# Fitting an antibody to a UVR domain-containing protein

The surface this antibody covers is mostly helical. One part is polar and rich in arginine, while another exposes leucine, isoleucine and tryptophan beside a histidine and an asparagine. It belongs to a UVR domain-containing protein from Streptomyces, of which our sequence may be a single domain.

Target: MAFTSSFRRPTTIREAANNIRDVKASQLRLRQRGEFSAARDLDAEIEHQQAERQRLADEHNRDLDEIWGS

Starting antibody Fv: VH: QVQLVQSGAEVKKPGASVKVSCKASGYNFAYIDSHWVRQAPGQGLEWMGTISFDGSKINYAQKFQGRVSMTRDTSTSTVYMELSSLRYEDTAVYYCARSYNKNYNSDDSDPYITITYWGQGTLVTVSS VL: QSVLTQPASVSGSPGQSITISCTGTSSDLGDYNAVSWYQQHPGKAPKLMIYEDDIRPSGVSSRFSGSKSGNTASLTISGLQAEDEADYYCFSDTDSGGAVFGGGTKLTVL

Backbone model:
Amino acid sequence: MAFTSSFRRPTTIREAANNIRDVKASQLRLRQRGEFSAARDLDAEIEHQQAERQRLADEHNRDLDEIWGS
Amino acid sequence: QVQLVQSGAEVKKPGASVKVSCKASGYNFAYIDSHWVRQAPGQGLEWMGTISFDGSKINYAQKFQGRVSMTRDTSTSTVYMELSSLRYEDTAVYYCARSYNKNYNSDDSDPYITITYWGQGTLVTVSS
Amino acid sequence: QSVLTQPASVSGSPGQSITISCTGTSSDLGDYNAVSWYQQHPGKAPKLMIYEDDIRPSGVSSRFSGSKSGNTASLTISGLQAEDEADYYCFSDTDSGGAVFGGGTKLTVL
């Protein structure tokens, strides 16, 4: 699947979370207008942003391990 | 290993000021925001304010605006909180704490969001 | 002043699951505000349990989980143990640029 994100790569967990919220809001608007195929196409963006959020969470948790001496 | 070591307990009279220090080690203090939080005996946690890693941005809780001053000295890796015009209800344990600023090259750093490590606390008693 | 609302106390038996709620306004605990949860045992400094609504630091037991829906955040503790008996605080940034703690919840394990 050739997927290209509409967002710059997020650099914070908060940025990725906000991107997810924005895409889900757009998806809801599309469904309300009966544009179901376009709404379904946004699933790939949501999935991508969720993966980016997890990447950033893993990085933060590694840094927290250093703070706590583990 | 991260450490936040606070100055010792203080007893002050009403109307006086107190300045609590917090010396950081084990992390890059120059790039990490600091918080102050207090807890009166038997009470909950109360956020007092945040000072950014470079001191350029300080945000105080409205309740303390005008009475609190937060400063930092990067050369000694120390952050300070001064509370003036002390009242009996200011009796509390005062904590310094650090946040994590993950991204030094982004305006989206998280200076206010997560307190990741706390000092041991400093008891300030306001008594006549 | 904005205060996040938590129940004053909750209780559960060993092995059970419990949930602590934290409710605020849309400016204190909205979709774009991030919630953290702190555990505090008597005489000790608080410990971070959950951040960014639902992320658990790797040193924190997987029995702890967080969620947020609407203007309510929740901390769920499964497999309740005696050492979980503590005070729990939610914490959120606010639209005014500051931050706020909830009033705290005392968890008793019976």

All structures and shifts in binding here come from a computer model that rates predicted interfaces, not from measurement.

Antibody residues carry H: for heavy chain or L: for light chain, and target residues have no prefix. Numbering is sequential along each chain. Each mutant is compared with the parent, the best design so far, and its changes are dropped unless it becomes the new parent.

## Mutant 1: H:Y117D and L:D93N

H:Y117D with L:D93N comes out far behind in the prediction. H:Tyr117, in CDR-H3, rests against Ile67 and Trp68, a nonpolar patch that the short, charged aspartate fails to hold. In CDR-L3, neutral asparagine gives up the salt bridge from L:Asp93 to Arg14. H:Arg98 also loses Ile67, and any of these losses could contribute.

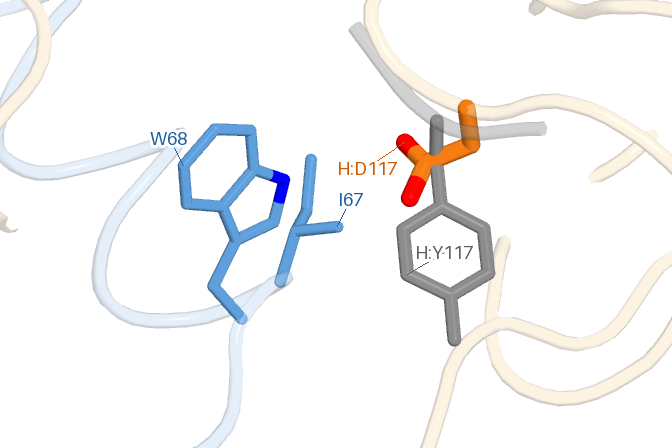
H:Y117D, with the old side chain gray, the new one orange, and target residues Ile67 and Trp68 blue. The close-ups each come from a single predicted structure, whose polar contacts are dashed; some don't hold up in repeat predictions, and the text doesn't count them.

## Mutant 2: H:N105D, H:T116S and L:A34P

With H:N105D, H:T116S and L:A34P, the antibody is much less likely to bind, by the model. In the parent, H:Thr116 touches Leu64 and has a backbone hydrogen bond with Trp68, L:Ala34 grazes Arg14, and H:Asn105 makes no lasting contact. The mutant cannot be placed reliably, so a missing methyl group or a proline-distorted CDR-L1 is only a guess at the cause.

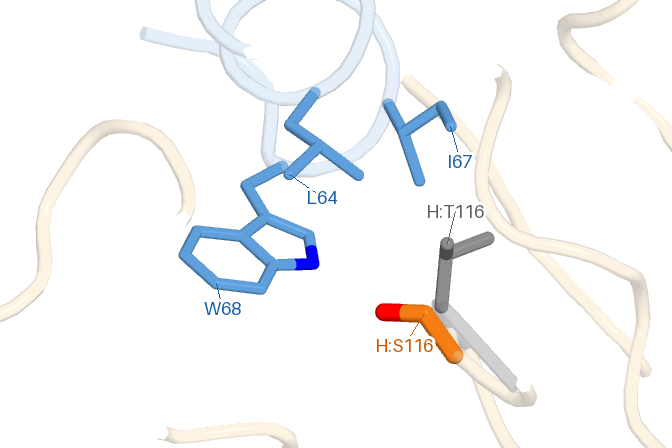
H:T116S, overlaid on the parent's pose, near Leu64, Ile67 and Trp68.

## Mutant 3: H:Y100E, H:K102Q and L:N33Y

The modelled interface deteriorates sharply under H:Y100E, H:K102Q and L:N33Y. The parent's H:Tyr100 lies against His60 and hydrogen-bonds to Asp63, H:Lys102 pairs with Glu59, and L:Asn33 has no steady partner. No trustworthy pose emerges. Plausibly, removing a ring and making CDR-H3 more negative suits this acidic stretch poorly.

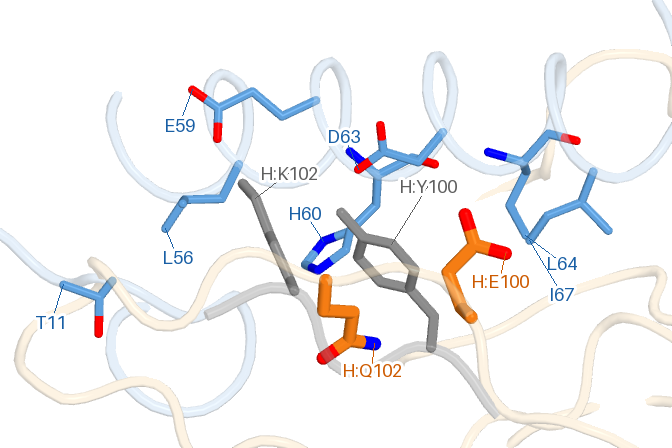
H:K102Q and H:Y100E, overlaid on the parent's pose, near Glu59, His60, Asp63 and Leu64.

## Mutant 4: H:K102L, H:Y117F and L:Y51I

The mutant carrying H:K102L, H:Y117F and L:Y51I is far inferior by the score. Framework residue L:Tyr51 spans His60 and Leu64 and hydrogen-bonds to Asn61, whereas isoleucine, shorter and without a hydroxyl, keeps only His60. H:Phe117 holds Trp68 but not Ile67, and H:Leu102 trades the Glu59 salt bridge for contact with Asp63. The pose also shifts, making the causes hard to separate.

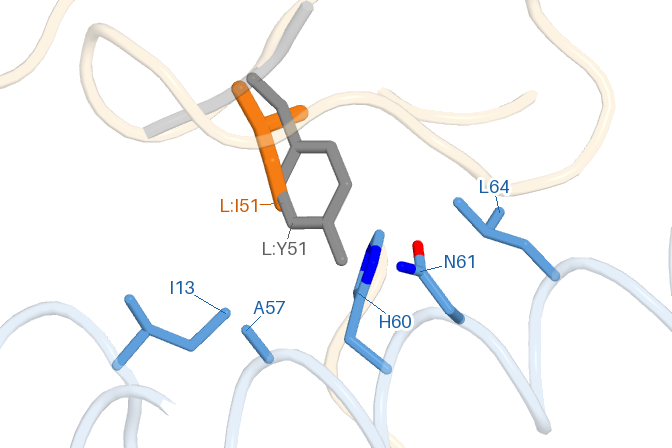
L:Y51I among Ile13, Ala57, His60, Asn61 and Leu64.

## Mutant 5: H:K102P, H:D110Y and H:T116D

Together, H:K102P, H:D110Y and H:T116D are expected to enhance affinity, and this mutant becomes the parent. H:Pro102 gives up the Glu59 salt bridge and settles against His60. H:Asp116 keeps Leu64 and meets Trp68 through packing instead of a backbone hydrogen bond. H:Tyr110 has no steady contact where aspartate brushed Thr12 and Arg14. Proline may stiffen CDR-H3 helpfully, but no single change can take the credit.

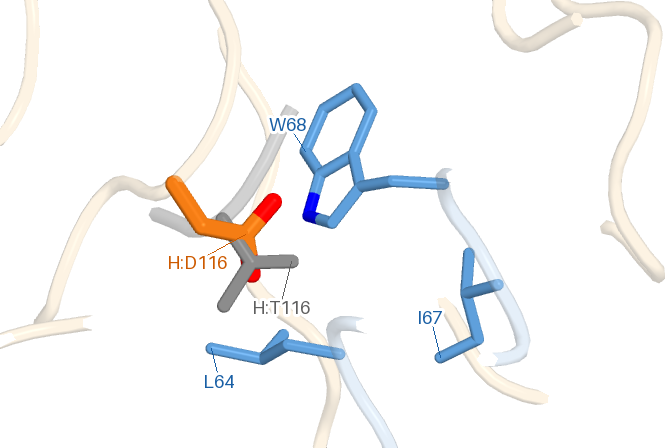
H:T116D beside Leu64, Ile67 and Trp68.

## Mutant 6: L:N33T and L:T94I

L:N33T and L:T94I come out ahead in the prediction, and both are carried forward. Neither position holds the target steadily, before or after. Elsewhere, H:Ile32 gains Ile67 and Trp68 while H:Val2 leaves Ile67. Local contacts do not explain the gain, which may reflect an indirect adjustment of the fit.

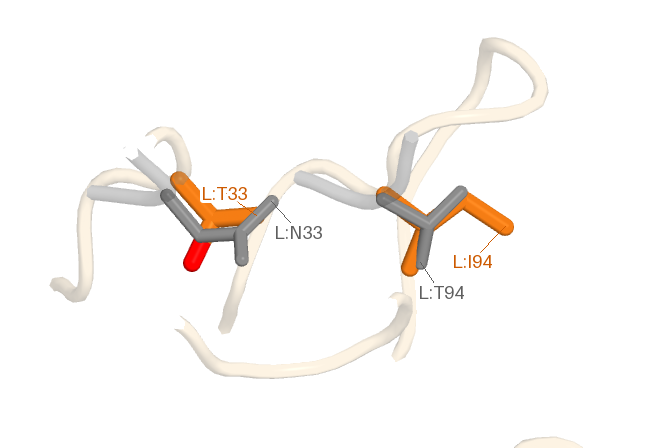
L:N33T and L:T94I, with no target residue near enough to draw.

## Mutant 7: H:Y117A, L:Y51W and L:R56S

Combining H:Y117A, L:Y51W and L:R56S is expected to reduce affinity greatly. In the parent, H:Tyr117 meets Trp68, L:Tyr51 engages His60 and Asn61, and L:Arg56 has a backbone hydrogen bond with Asn61. The model finds no dependable arrangement for the mutant. Alanine may leave a gap, while tryptophan adds bulk and lacks tyrosine's hydroxyl.

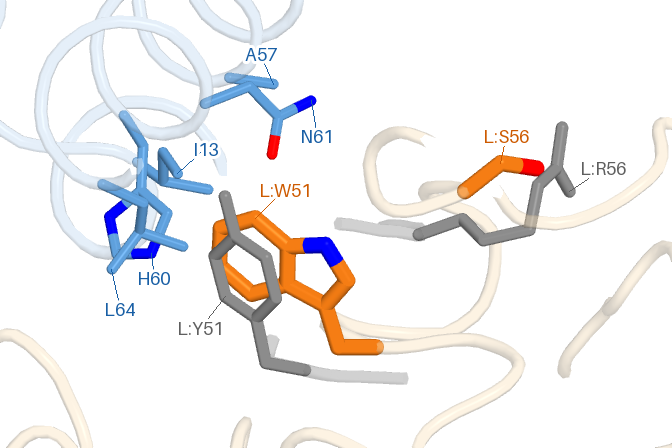
L:Y51W and L:R56S near Ala57, His60, Asn61 and Leu64.

## Mutant 8: H:N103H, H:S109R and L:D93E

By the score, H:N103H, H:S109R and L:D93E leave the design about level, so the parent stays. H:His103 leans on Thr12, which asparagine only skimmed, and H:Arg109, like serine, finds no stable partner. H:Leu4 gains Trp68 as H:Tyr112 loses His60. L:Glu93 keeps its charge but loses the Arg14 salt bridge, which suggests that this bridge is dispensable.

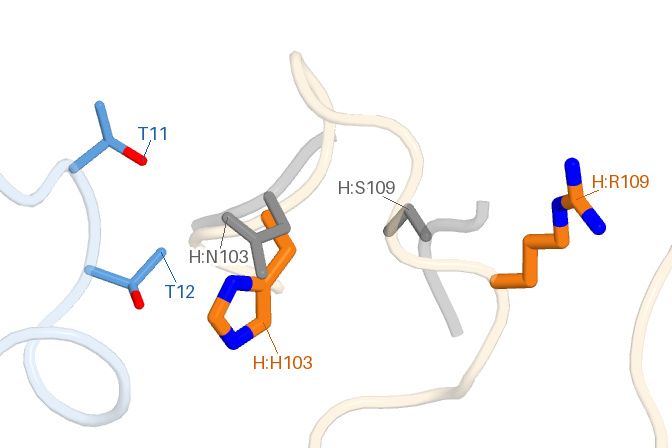
H:N103H and H:S109R with Thr11 and Thr12.

## Mutant 9: H:S109R, H:P111T and H:Y112S

The modelled interface improves with H:S109R, H:P111T and H:Y112S, giving a new parent. H:Arg109 now makes a backbone hydrogen bond with Asn18. H:Tyr110 gains one with Thr12 and lies against Glu15, and H:Tyr100 hydrogen-bonds to Asp63. H:Ser112 gives up His60, and L:Asp93 loses Arg14.

H:Thr111, like the proline before it, has no steady contact. Since the same arginine found no partner in mutant 8, the neighbouring changes may let the loop rearrange.

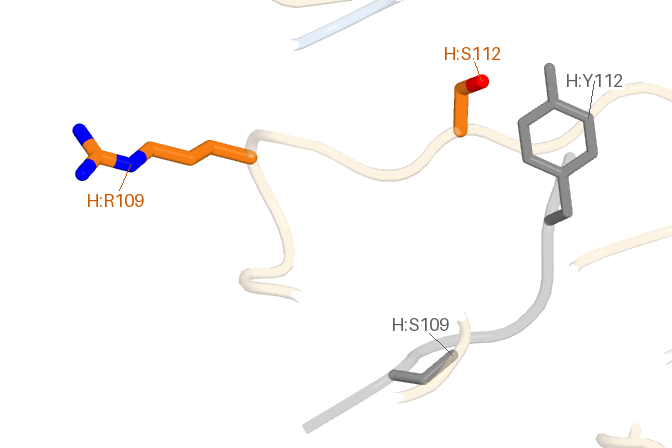
H:S109R and H:Y112S, with the old binder overlaid on the new pose and no target residue close enough to draw.

## Mutant 10: H:N103H and H:S106L

H:N103H plus H:S106L is expected to leave affinity about the same. Histidine keeps Thr12 and adds packing and a hydrogen bond to the backbone of Thr11, while leucine loses serine's faint touch on Thr12. Around Ile67 and Trp68, H:Arg98 and H:Asp116 gain contacts, H:Val2 switches partners and H:Ile32 lets go. The gains and losses may cancel.

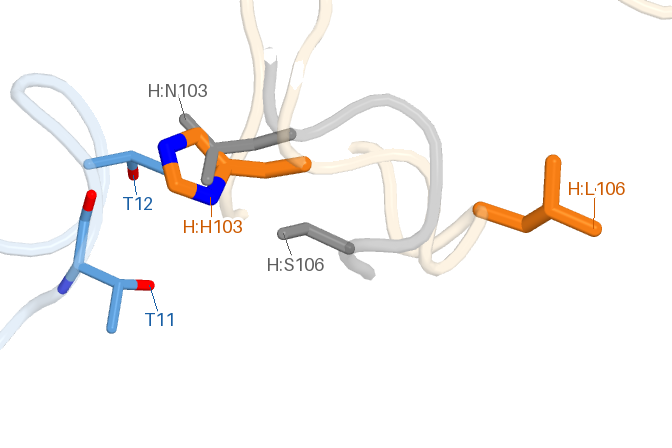
H:N103H and H:S106L with Thr11 and Thr12.

## Mutant 11: H:Y100K, L:I55S and L:P57T

By the model, H:Y100K, L:I55S and L:P57T make binding far less likely. The parent's H:Tyr100 stretches across His60, Asp63, Leu64 and Ile67, and L:Ile55 nestles among Ile13, Arg53 and Ala57. L:Pro57 hardly reaches Asn61. The mutant's placement is uncertain, but flexible lysine and small, polar serine probably cannot replace those packing surfaces.

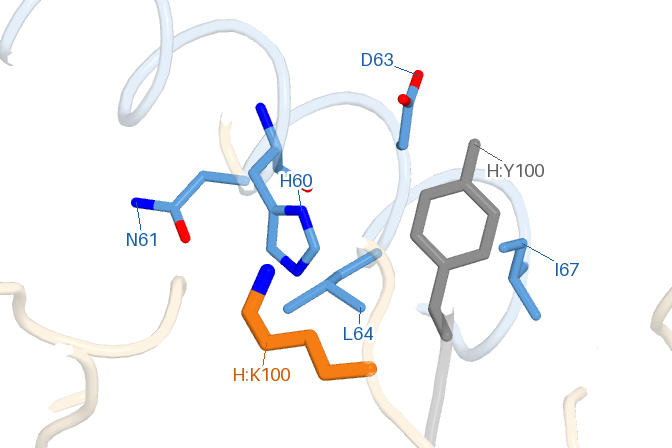
H:Y100K, overlaid on the parent's pose, near His60, Asp63, Leu64 and Ile67.

## Mutant 12: H:N103H and L:A99V

H:N103H with L:A99V roughly ties with the parent in the prediction. Histidine sits against Thr12 as asparagine does, and neither L:Ala99 nor its replacement engages the target. Histidine has now appeared with several different companions without a clear effect, so its position seems tolerant.

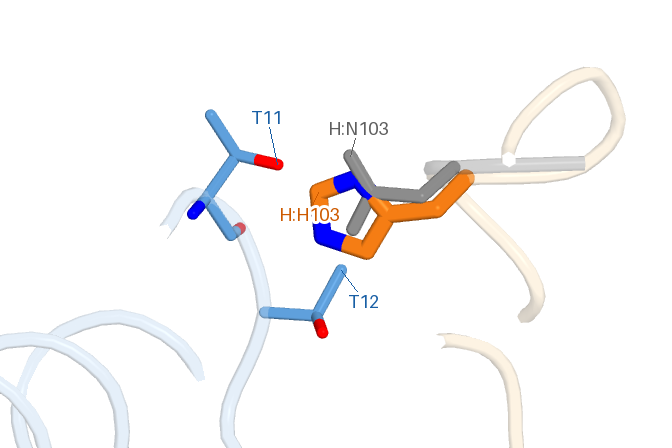
H:N103H beside Thr11 and Thr12.

## Mutant 13: H:S34A and L:Y32D

After H:S34A and L:Y32D, the antibody is about as likely to bind, by the model. L:Tyr32 lies against Asn18 and Arg21, and aspartate replaces that packing with a salt bridge to Arg21, apparently a fair exchange. Neither H:Ser34 nor alanine holds the target. H:Val2 gains a backbone hydrogen bond with Ile67, while H:Tyr100 loses its bond to Asp63.

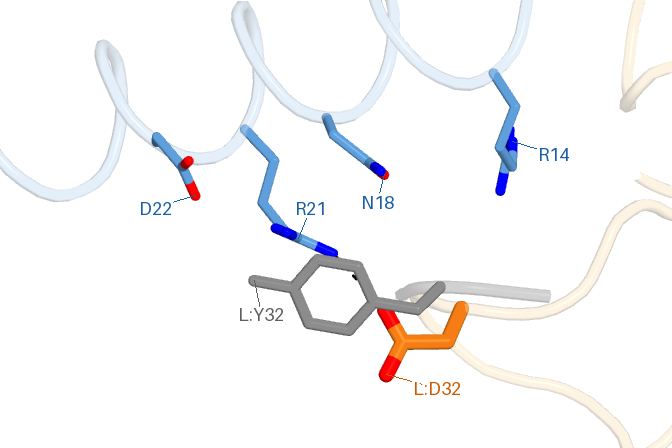
L:Y32D with Arg14, Asn18, Arg21 and Asp22.

## Mutant 14: L:Y32F, L:Y51M and L:P57L

L:Y32F, L:Y51M and L:P57L yield a design that is markedly inferior by the score. Methionine retains His60 but loses Leu64 and Asn61, hydrogen bond included, much as isoleucine does in mutant 4. Hydrophobicity alone seems insufficient here. L:Phe32 keeps only Arg21, L:Leu57 merely brushes Asn61 and Leu64, and H:Ile32 loses Ile67. A new backbone hydrogen bond between L:Ser58 and Asn61 does not compensate.

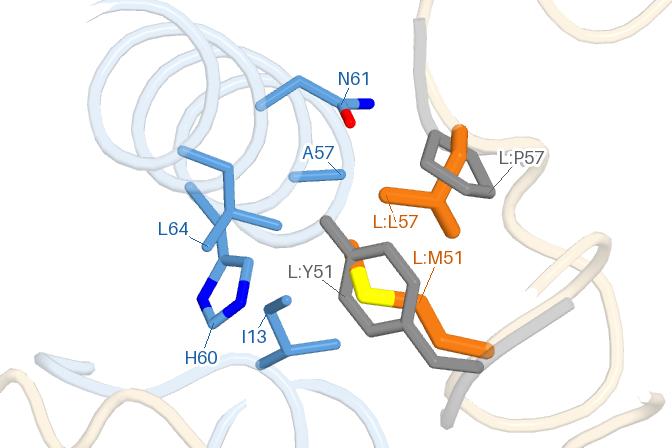
L:Y51M and L:P57L near His60, Asn61 and Leu64.

## Mutant 15: H:Y100K, L:I55Y and L:P57Q

The prediction puts H:Y100K, L:I55Y and L:P57Q far behind the parent. As in mutant 11, no convincing pose forms. A large residue now replaces L:Ile55 beside Ile13, and glutamine replaces a proline with little contact. Both mutants remove the H:Tyr100 ring, however, so that loss alone could explain both results.

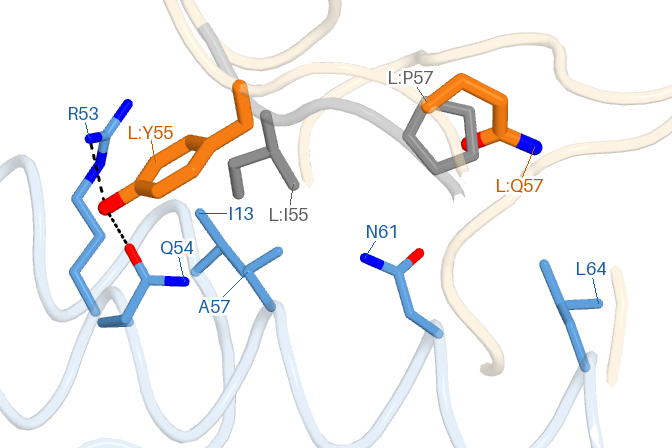
L:I55Y and L:P57Q near Ile13, Arg53, Ala57 and Asn61.

## Mutant 16: H:R109N, H:Y117L and L:I55Y

A large reduction in affinity is expected from H:R109N, H:Y117L and L:I55Y. L:Tyr55 hydrogen-bonds to Arg53 and touches Gln54 and Ala57 but loses Ile13, perhaps because the ring fits poorly where isoleucine sat. H:Leu117 still meets Trp68, while H:Asn109 loses Asn18. H:Tyr100 also leaves His60, and bonds from L:Asp31 to Arg21 and L:Asp53 to Arg14 break. New local contacts can accompany a poorer overall fit.

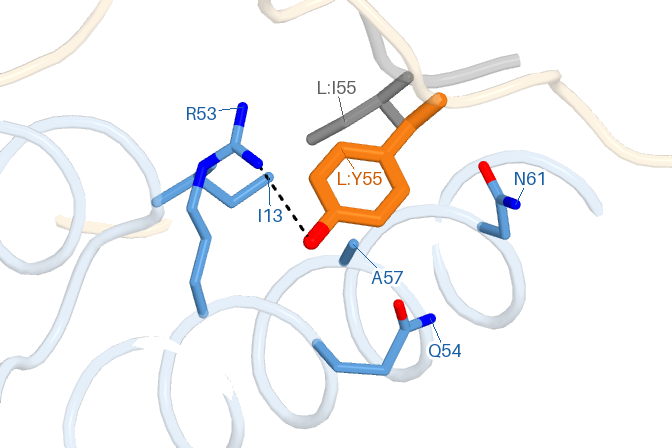
L:I55Y among Ile13, Arg53, Gln54 and Ala57.

## Mutant 17: H:Y27T, L:A34M and L:Y51D

With H:Y27T, L:A34M and L:Y51D, the modelled interface deteriorates severely. L:Asp51 hydrogen-bonds to His60 but lacks tyrosine's packing and its bond to Asn61. H:Thr27 scarcely reaches Ile67, where tyrosine rested. L:Met34 extends to Arg14 and Ala17, and H:Tyr110 and L:Asp93 also gain Arg14, but H:Arg109 loses Asn18 and H:Tyr110 loses Thr12 and Glu15. Earlier mutants make the loss of L:Tyr51 a likely contributor.

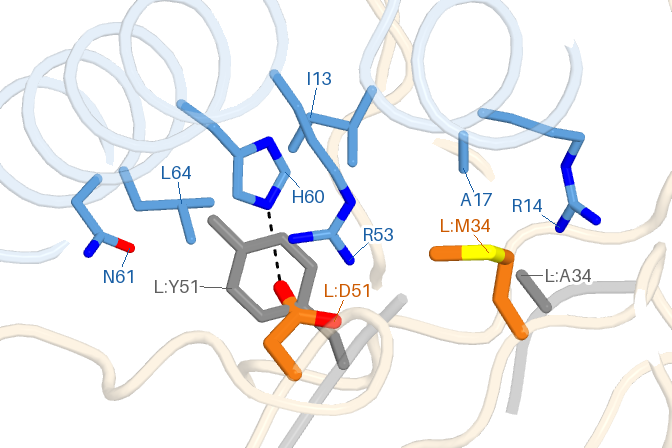
L:Y51D and L:A34M with Arg14, Ala17, His60, Asn61 and Leu64.

## Mutant 18: H:Y27L, H:Y117F and L:R56S

The mutant with H:Y27L, H:Y117F and L:R56S is comparable by the score, and the parent stays. H:Leu27 contacts Trp68 instead of Ile67, H:Phe117 keeps Trp68, and L:Ser56 preserves the backbone hydrogen bond with Asn61. H:Tyr100 loses Leu64 and its bond to Asp63. Since H:Y117F and L:R56S are tolerated here, their companions in mutants 4 and 7 become the stronger suspects.

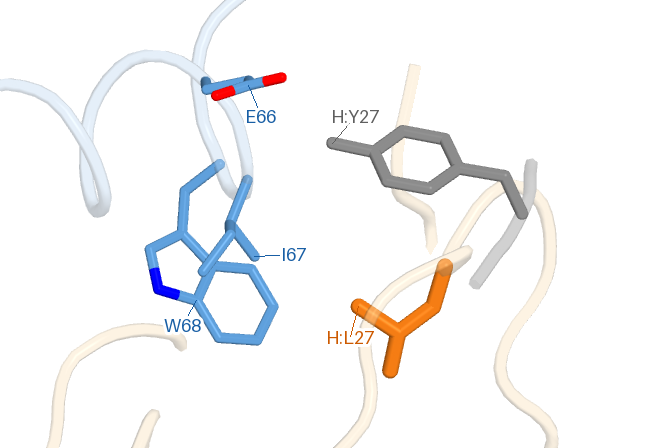
H:Y27L beside Glu66, Ile67 and Trp68.

## The final design

Mutant 9 is the best overall and comes out far ahead of the start in the prediction. It carries H:K102P, H:D110Y and H:T116D from mutant 5, L:N33T and L:T94I from mutant 6, and its own H:S109R, H:P111T and H:Y112S.

Final sequence: VH: QVQLVQSGAEVKKPGASVKVSCKASGYNFAYIDSHWVRQAPGQGLEWMGTISFDGSKINYAQKFQGRVSMTRDTSTSTVYMELSSLRYEDTAVYYCARSYNPNYNSDDRYTSITIDYWGQGTLVTVSS VL: QSVLTQPASVSGSPGQSITISCTGTSSDLGDYTAVSWYQQHPGKAPKLMIYEDDIRPSGVSSRFSGSKSGNTASLTISGLQAEDEADYYCFSDIDSGGAVFGGGTKLTVL

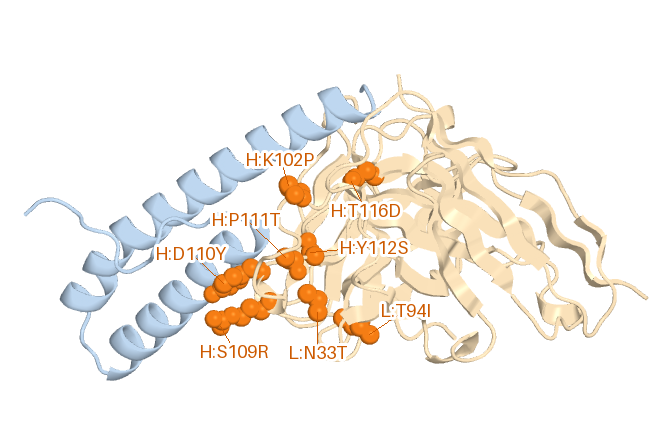
The whole final complex, with the target pale blue, the binder pale orange, and side chains that differ from the start as orange spheres.

## What this target wants from a binder

Because every mutant combines changes, preferences at single positions are inferences. The predictions favor tyrosine at L:51, long enough to cover His60 and Leu64 while hydrogen-bonding to Asn61. They also favor the broad ring of H:Tyr100 along the helix from His60 to Ile67, though its bond to Asp63 seems optional. L:55 appears to need a branched, nonpolar side chain such as isoleucine against Ile13, Arg53 and Ala57. An aromatic ring at H:117 suits Trp68, with H:Ile32 and H:Asp116 supporting that patch.

On the polar side, the favored design pairs L:Glu52 and L:Asp53 with Arg14, and L:Asp54 with Arg53, although no mutant alters these acids. The predicted gains come from changes around the central contacts, chiefly in CDR-H3, where H:Arg109 and H:Tyr110 end up making backbone hydrogen bonds with Asn18 and Thr12.

The predictions argue against replacing L:Tyr51, putting a charge at H:100, using serine or tyrosine at L:55, or removing the ring at H:117. Changes at L:Ala34 and L:Pro57 also appear only in poorly rated mutants, always beside other suspects. Overall, the model favors keeping the central packing intact and adjusting the loops around it.